The starting design was a 64-residue minibinder whose two helices lay against a Nudix hydrolase domain-containing protein from Actinomycetes.

Target: MTDKHLVYCWIERDGQVLFLRRGPGVFLGGKWELPGGTVEPGEAHEAAAVREVAEETGLTVRLLGERSRTSWPDVDGRELTIHARIYTAEEQGRGEVVLNPAEHQEFTWIAPERVAGLDAAEHFRQQR

Starting binder: SEELAILRMLKADRREALRRVAEAEKLLGSDSPEAKAAKRKAKRAVKNYFDGLEFYAPIIKDNQ

Predicted structure:
């Protein structure tokens, strides 16, 4: 059946990785996530990752490679599987992070070793 | 668990929202304002369920 695909980017600046905090008016508001989102119909995963980073942060990135893949089952499930890919990405230039406040309320550059302590989905907290 | 209860609620919300899209399309047409509004609500319910699965469901690791 049709599966859902999510893509995210691990962007490091000066040894720190960019995380975004979900806005208070959205589901799971206040939780942290990497920049990313849903792959749209007909869109390549890599194109979606670059597009979502630009939309959510204003940054332009080039993908260096895939870090991980994760899947989740449907609850009690028979209908779908959700997949996520996390890419390592490199900034093209050093731009200012500019958020859409309807979606994200703040951002942080955080040391990778501290990521496991963020209030974030497990597949983000498991990254090295 | 509380997380499982949340996921079941989100799944039910998604199902109901999709049912309302189908109902609005059947009764009033795919291009009707009612069907379009139902589709926007369904899109949000679907996204909430997927976000819930990402945050709360047990991970199935793919071989790399």
């Amino acid at each position: 059946m049709t599966d859902k695909h999510l893509v995210y980017c691990w962007i490091e600046r000066d040894g720190q990785v960019l995380f975004l905090r979900r806005g208070p008016g959205v589901f799971l508001g206040g939780k942290w996530e990497l920049p990313g989102g849903t792959v749209e119909p007909g869109e390549a995963h890599e194109a979606a990752a670059v597009r979502e980073v630009a939309e959510e942060t204003g940054l332009t990135v080039r993908l260096l490679g895939e870090r991980s893949r994760t899947s989740w089952p449907d609850v009690d499930g028979r209908e779908l599987t959700i997949h996520a890919r996390i890419y390592t990405a490199e900034e093209q230039g050093r731009g200012e992070v500019v958020l859409n406040p309807a979606e994200h309320q703040e951002f942080t550059w955080i040391a990778p070793e501290r990521v496991a302590g963020l209030d974030a989905a497990e597949h983000f907290r498991q990254q090295r | 668990s509380e997380e499982l209860a949340i996921l079941r609620m989100l799944k039910a919300d998604r199902r109901e929202a999709l049912r309302r899209v189908a109902e609005a399309e059947k009764l009033l047409g795919s291009d009707s304002p009612e069907a379009k509004a139902a589709k926007r609500k369904a899109k949000r319910a679907v996204k909430n369920y997927f976000d819930g699965l990402e945050f709360y469901a047990p991970i199935i690791k793919d071989n790399q």

Helix 1 leaned on the target's acidic loop around D74, V75 and D76, and also reached target F27. Helix 2 made most of the contacts, covering the target's strand residues Y8, W72 and I82 and its loop residues F27 and L28. Every structure and binding outcome described here was computed, not measured. Each step edited the parent sequence, meaning the best design up to that point.

## Step 1: L53->F

L53, in helix 2, rested against target I82. With phenylalanine there, the predicted effect was negative. The ring also reached target D74 and V75, while binder K11 and Y49 lost their hydrogen bonds to the V75 backbone, suggesting that it crowded the loop.

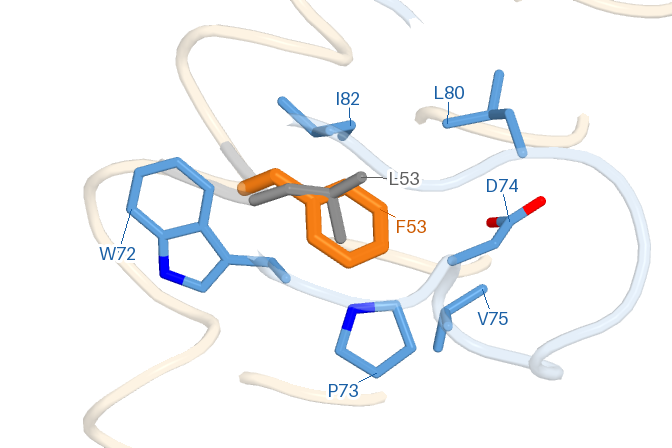
L53->F near target V75 and I82, with the old side chain gray, the new one orange and target residues blue. Only one of the repeated predictions is pictured each time, with dashes for its possible hydrogen bonds; a bond that most other predictions lack is treated as absent in the text.

## Step 2: R8->S

In helix 1, R8 formed a salt bridge with target D76. Serine was predicted to be tolerated. It made no lasting contact, but binder K11 picked up D76, which may have compensated.

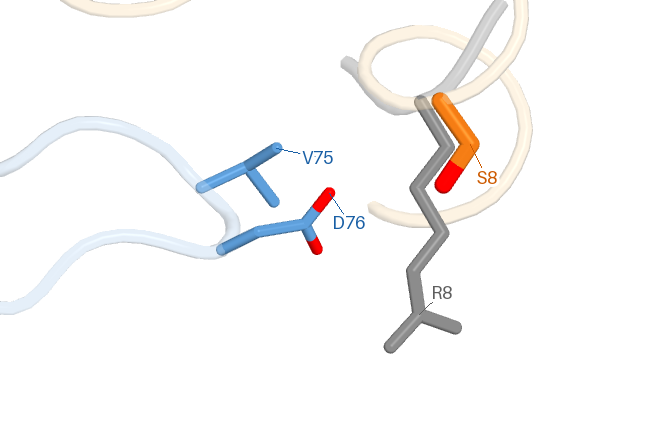
R8->S beside target V75 and D76.

## Step 3: Q64->N

The binder's terminal Q64 had no regular partner on the target. Shortening it to asparagine left the prediction essentially unchanged, presumably because N64 also stayed clear of the interface.

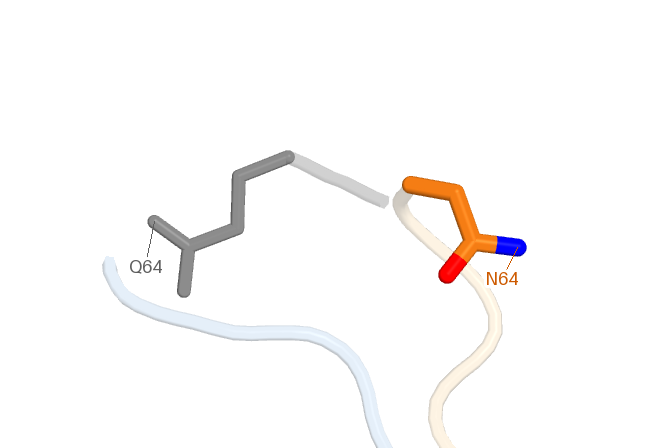
Q64->N, with the old binder overlaid on the new pose and no target residue near enough to draw.

## Step 4: A57->V

A57, in helix 2, touched target W72. The valine variant came out ahead in the prediction and became the parent sequence. V57 spanned target W72 and P73, and binder P58 also settled against W72. The larger nonpolar side chain probably covered this patch more fully.

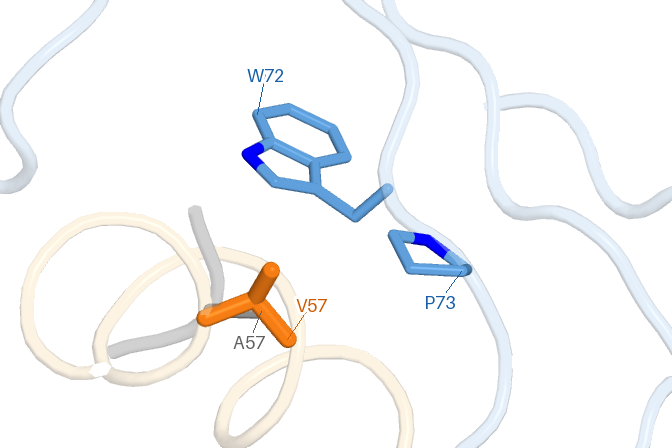
A57->V beside target W72 and P73.

## Step 5: Y56->V

Binder Y56 lay against target L28. With valine in its place, the design scored level with the parent sequence. V56 fell short of the target, but binder I59 gained contacts with target T70, W72 and E122, perhaps offsetting the loss.

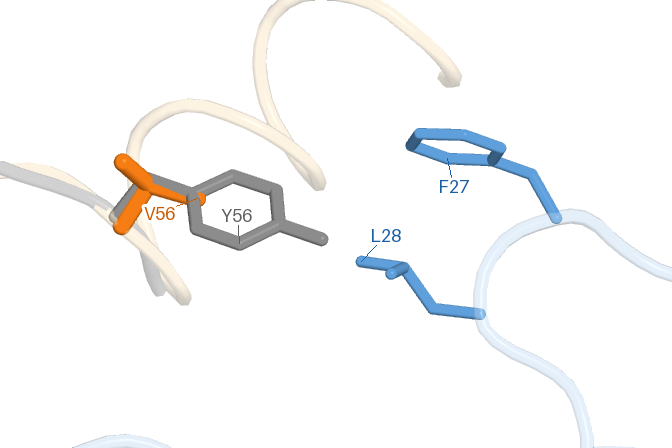
Y56->V near target F27 and L28.

## Step 6: L7->M

L7, in helix 1, sat against target V75. Methionine was predicted to be severely damaging. It still touched V75, but binder L4 no longer did, and binder K11 lost its hydrogen bond to that residue's backbone. Leucine's shape may help seat the loop, though these shifts hardly explain so large a drop.

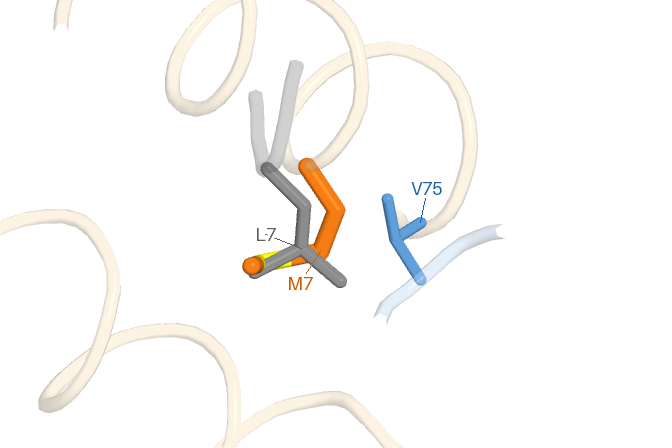
L7->M beside target V75.

## Step 7: V57->N

Binder V57 covered target W72 and P73. Asparagine made the design a poorer predicted binder. N57 hydrogen-bonded to the P73 backbone, but both it and binder P58 gave up packing against W72. The polar bond apparently could not replace that nonpolar contact.

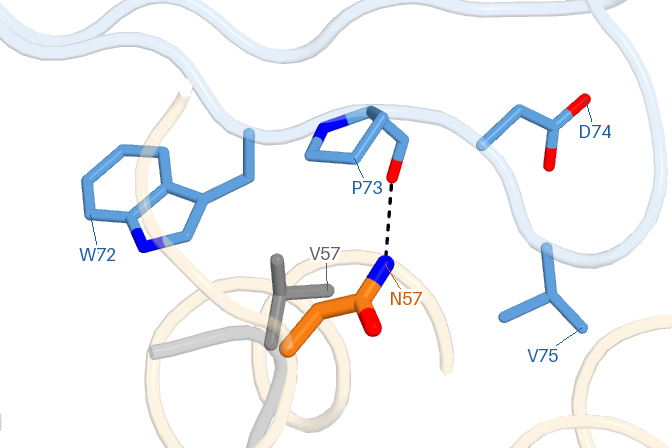
V57->N along target W72 to V75.

## Step 8: L53->F

Binder L53, still against target I82, was again replaced by phenylalanine, now with V57 present. This variant scored far below the parent sequence. The ring touched I82 and the target's whole stretch from W72 to V75, and binder K11 and Y49 again lost their bonds to the V75 backbone. The repeated loss supported crowding as the cause.

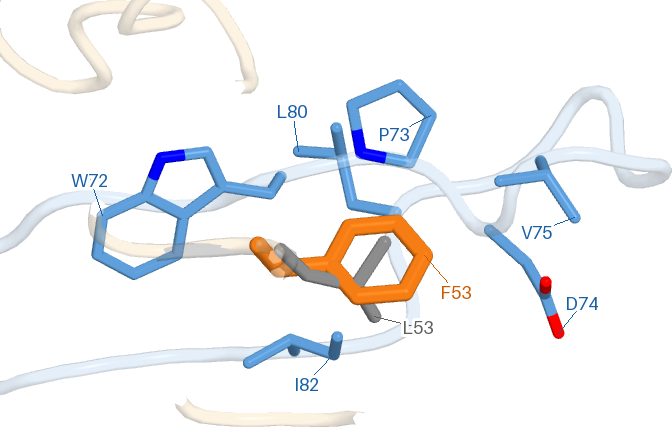
L53->F among target W72 to V75, L80 and I82.

## Step 9: D62->R

Near the end of helix 2, D62 sat close to the similarly charged target E122. The predicted effect of arginine was positive, and the edit was carried forward. R62 formed a salt bridge with E122. Turning repulsion into attraction probably outweighed its new proximity to target R125.

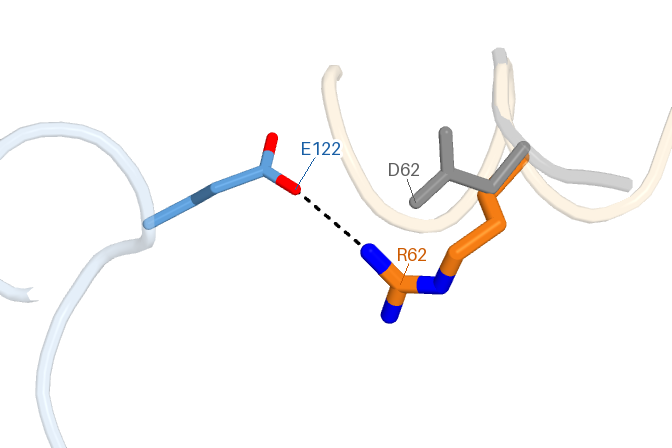
D62->R beside target E122.

## Step 10: N48->F

N48, in helix 2, lay against target F27. The phenylalanine variant came out far behind in the prediction. F48 still touched F27, while binder F55 lost target A120. The bulkier ring may have shifted the helix, but the contacts left the size of the penalty unexplained.

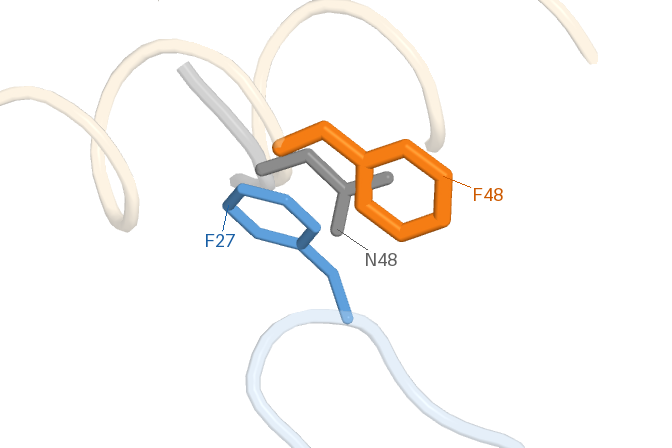
N48->F beside target F27.

## Step 11: E54->R

E54, in helix 2, nestled among target Y8, W72 and H123, hydrogen-bonding to Y8 and H123. Arginine was predicted to be highly advantageous and entered the parent sequence. It kept both bonds and reached target L6, despite lying near target R22, and binder Y49 gained target L80. A plausible reason was the removal of a carboxylate from largely nonpolar surroundings, where shedding its water is costly.

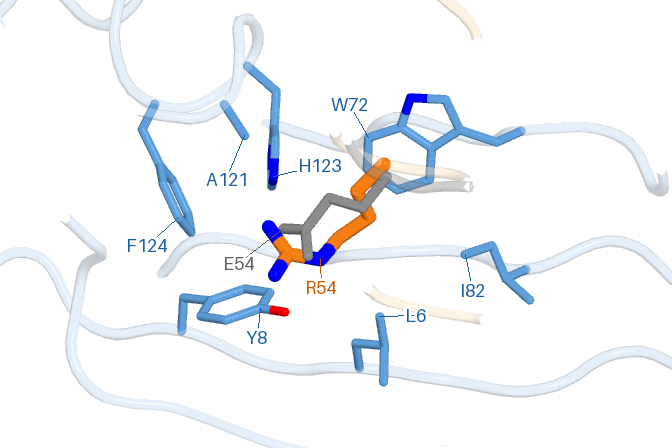
E54->R among target L6, Y8, W72 and H123.

## Step 12: R54->M

Binder R54 touched target L6, Y8 and W72 and bonded to Y8 and H123. With methionine, the design scored below the parent sequence. M54 lost the bonds and L6, and reached instead toward target A121 and F124. Binder V57 came off target P73, P58 off target W72, and Y49 lost its bond to target D74, so the cost may have come from unsettling neighbouring contacts.

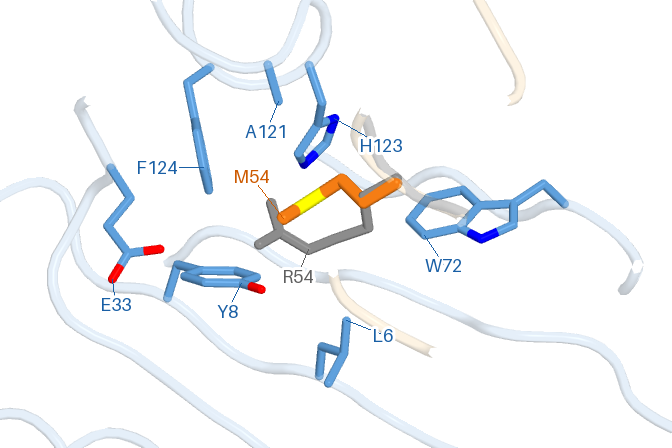
R54->M among target Y8, W72, A121 and F124.

## Step 13: K11->E

K11, in helix 1, formed a salt bridge with target D74 and a hydrogen bond to the V75 backbone. Glutamate was predicted to be damaging. It still touched V75, but lost both polar links and sat near target D76, where the acidic loop probably repelled it.

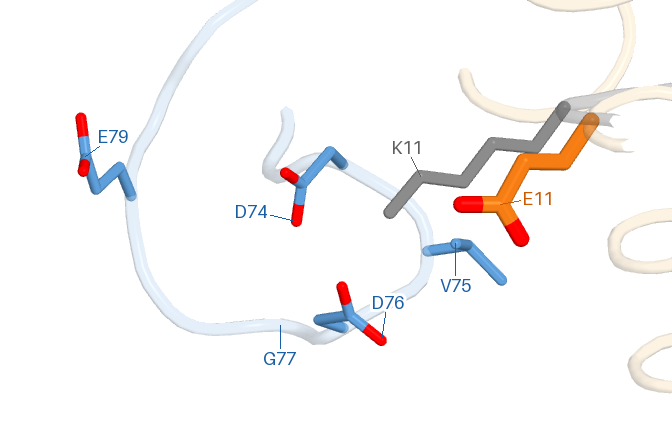
K11->E beside target D74, V75, D76 and E79.

## Step 14: R8->W

Binder R8 lay along target D76 and paired with its charge. The predicted effect of tryptophan was neutral. W8 rested on target V75 and D76, while binder K11 and R14 formed salt bridges with target E79, possibly balancing the lost pairing.

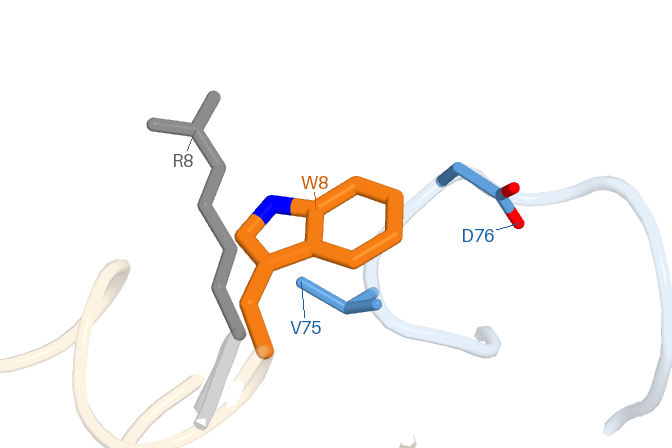
R8->W beside target V75 and D76.

## Step 15: R54->Q

Glutamine replaced binder R54, the hydrogen-bonding partner of target Y8 and H123. The variant came out about even in the prediction. Q54 kept both bonds and the contact with target W72, suggesting that positive charge was not essential here.

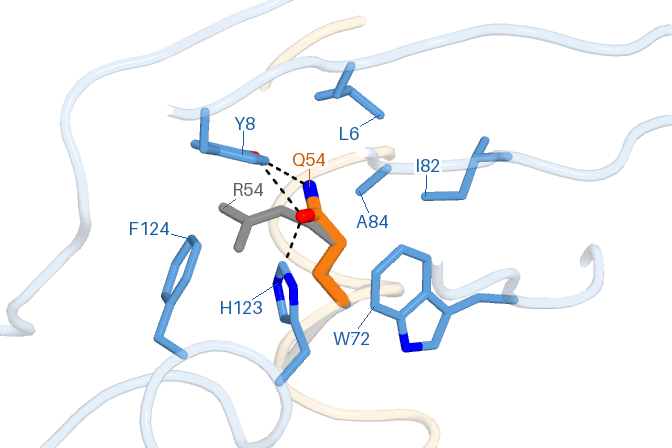
R54->Q among target Y8, W72 and H123.

## Step 16: R54->I

Binder R54, bonded to target Y8 and H123 and lying over L6 and W72, was next changed to isoleucine. The edit was predicted to be tolerated. I54 made no hydrogen bonds but fitted against target L6, W72 and I82. Nonpolar packing could apparently stand in for the bonds when, unlike with methionine, neighbouring contacts survived.

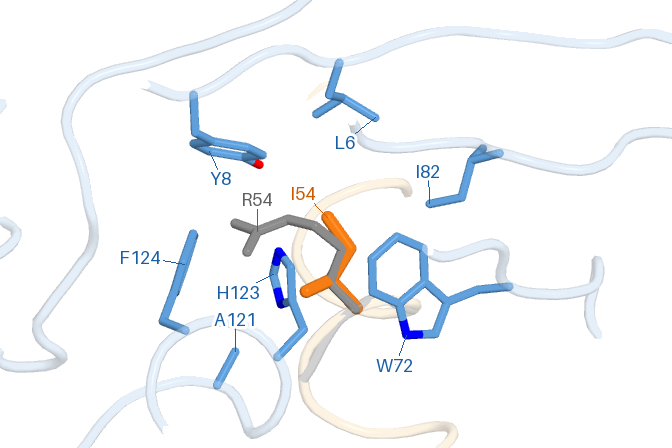
R54->I among target L6, W72 and I82.

## Step 17: L7->W

Binder L7, resting on target V75, was exchanged for tryptophan. The result was a much poorer predicted binder. It could not be placed reliably on the target, so no new contacts could be read. Together with the methionine variant, this suggested a site sensitive to side-chain shape.

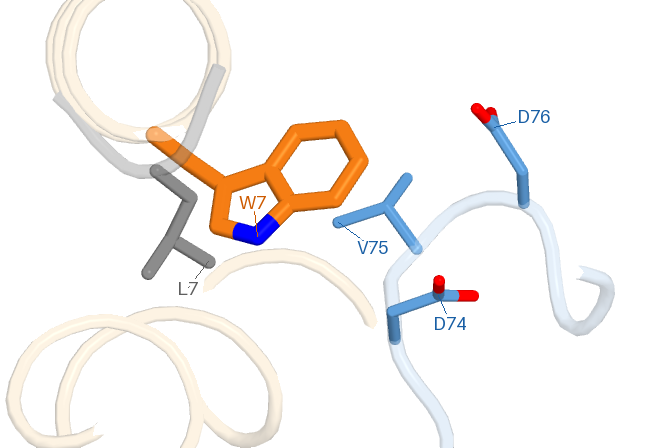
L7->W near target D74, V75 and D76.

## The best design and what the predictions favored

The best design carried A57->V, D62->R and E54->R. It scored far above the start, with a confidently predicted interface.

Final binder: SEELAILRMLKADRREALRRVAEAEKLLGSDSPEAKAAKRKAKRAVKNYFDGLRFYVPIIKRNQ

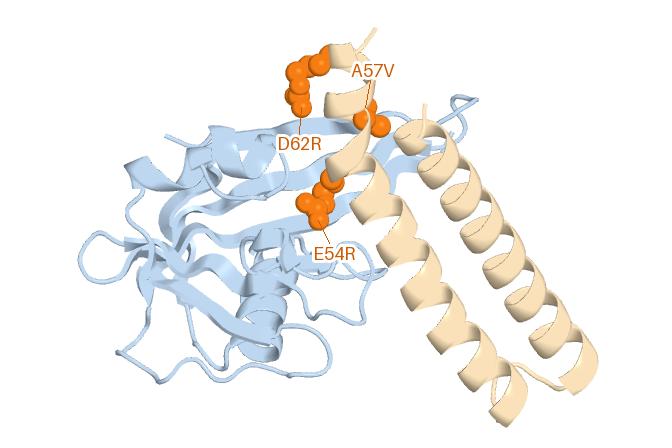
The final complex, with the target pale blue, the binder pale orange and side chains that differ from the start as orange spheres.

At the target's acidic loop, the predictions favored leucine at binder position 7 against V75, lysine at 11 against D74, and leucine at 53 against nearby I82, leaving room for binder K11 and Y49 to bond to the loop's backbone. Along helix 2, they favored nonpolar valine at 57 over target W72 and P73, and arginine at 62 facing target E122. At binder position 54, arginine, glutamine and isoleucine served about equally, methionine less well and glutamate far less well.

Binder positions 8, 56 and 64 accepted the substitutions tried. The choices to avoid, by these predictions, were acidic side chains at 11, 54 and 62, phenylalanine at 48 or 53, asparagine at 57, and methionine or tryptophan at 7.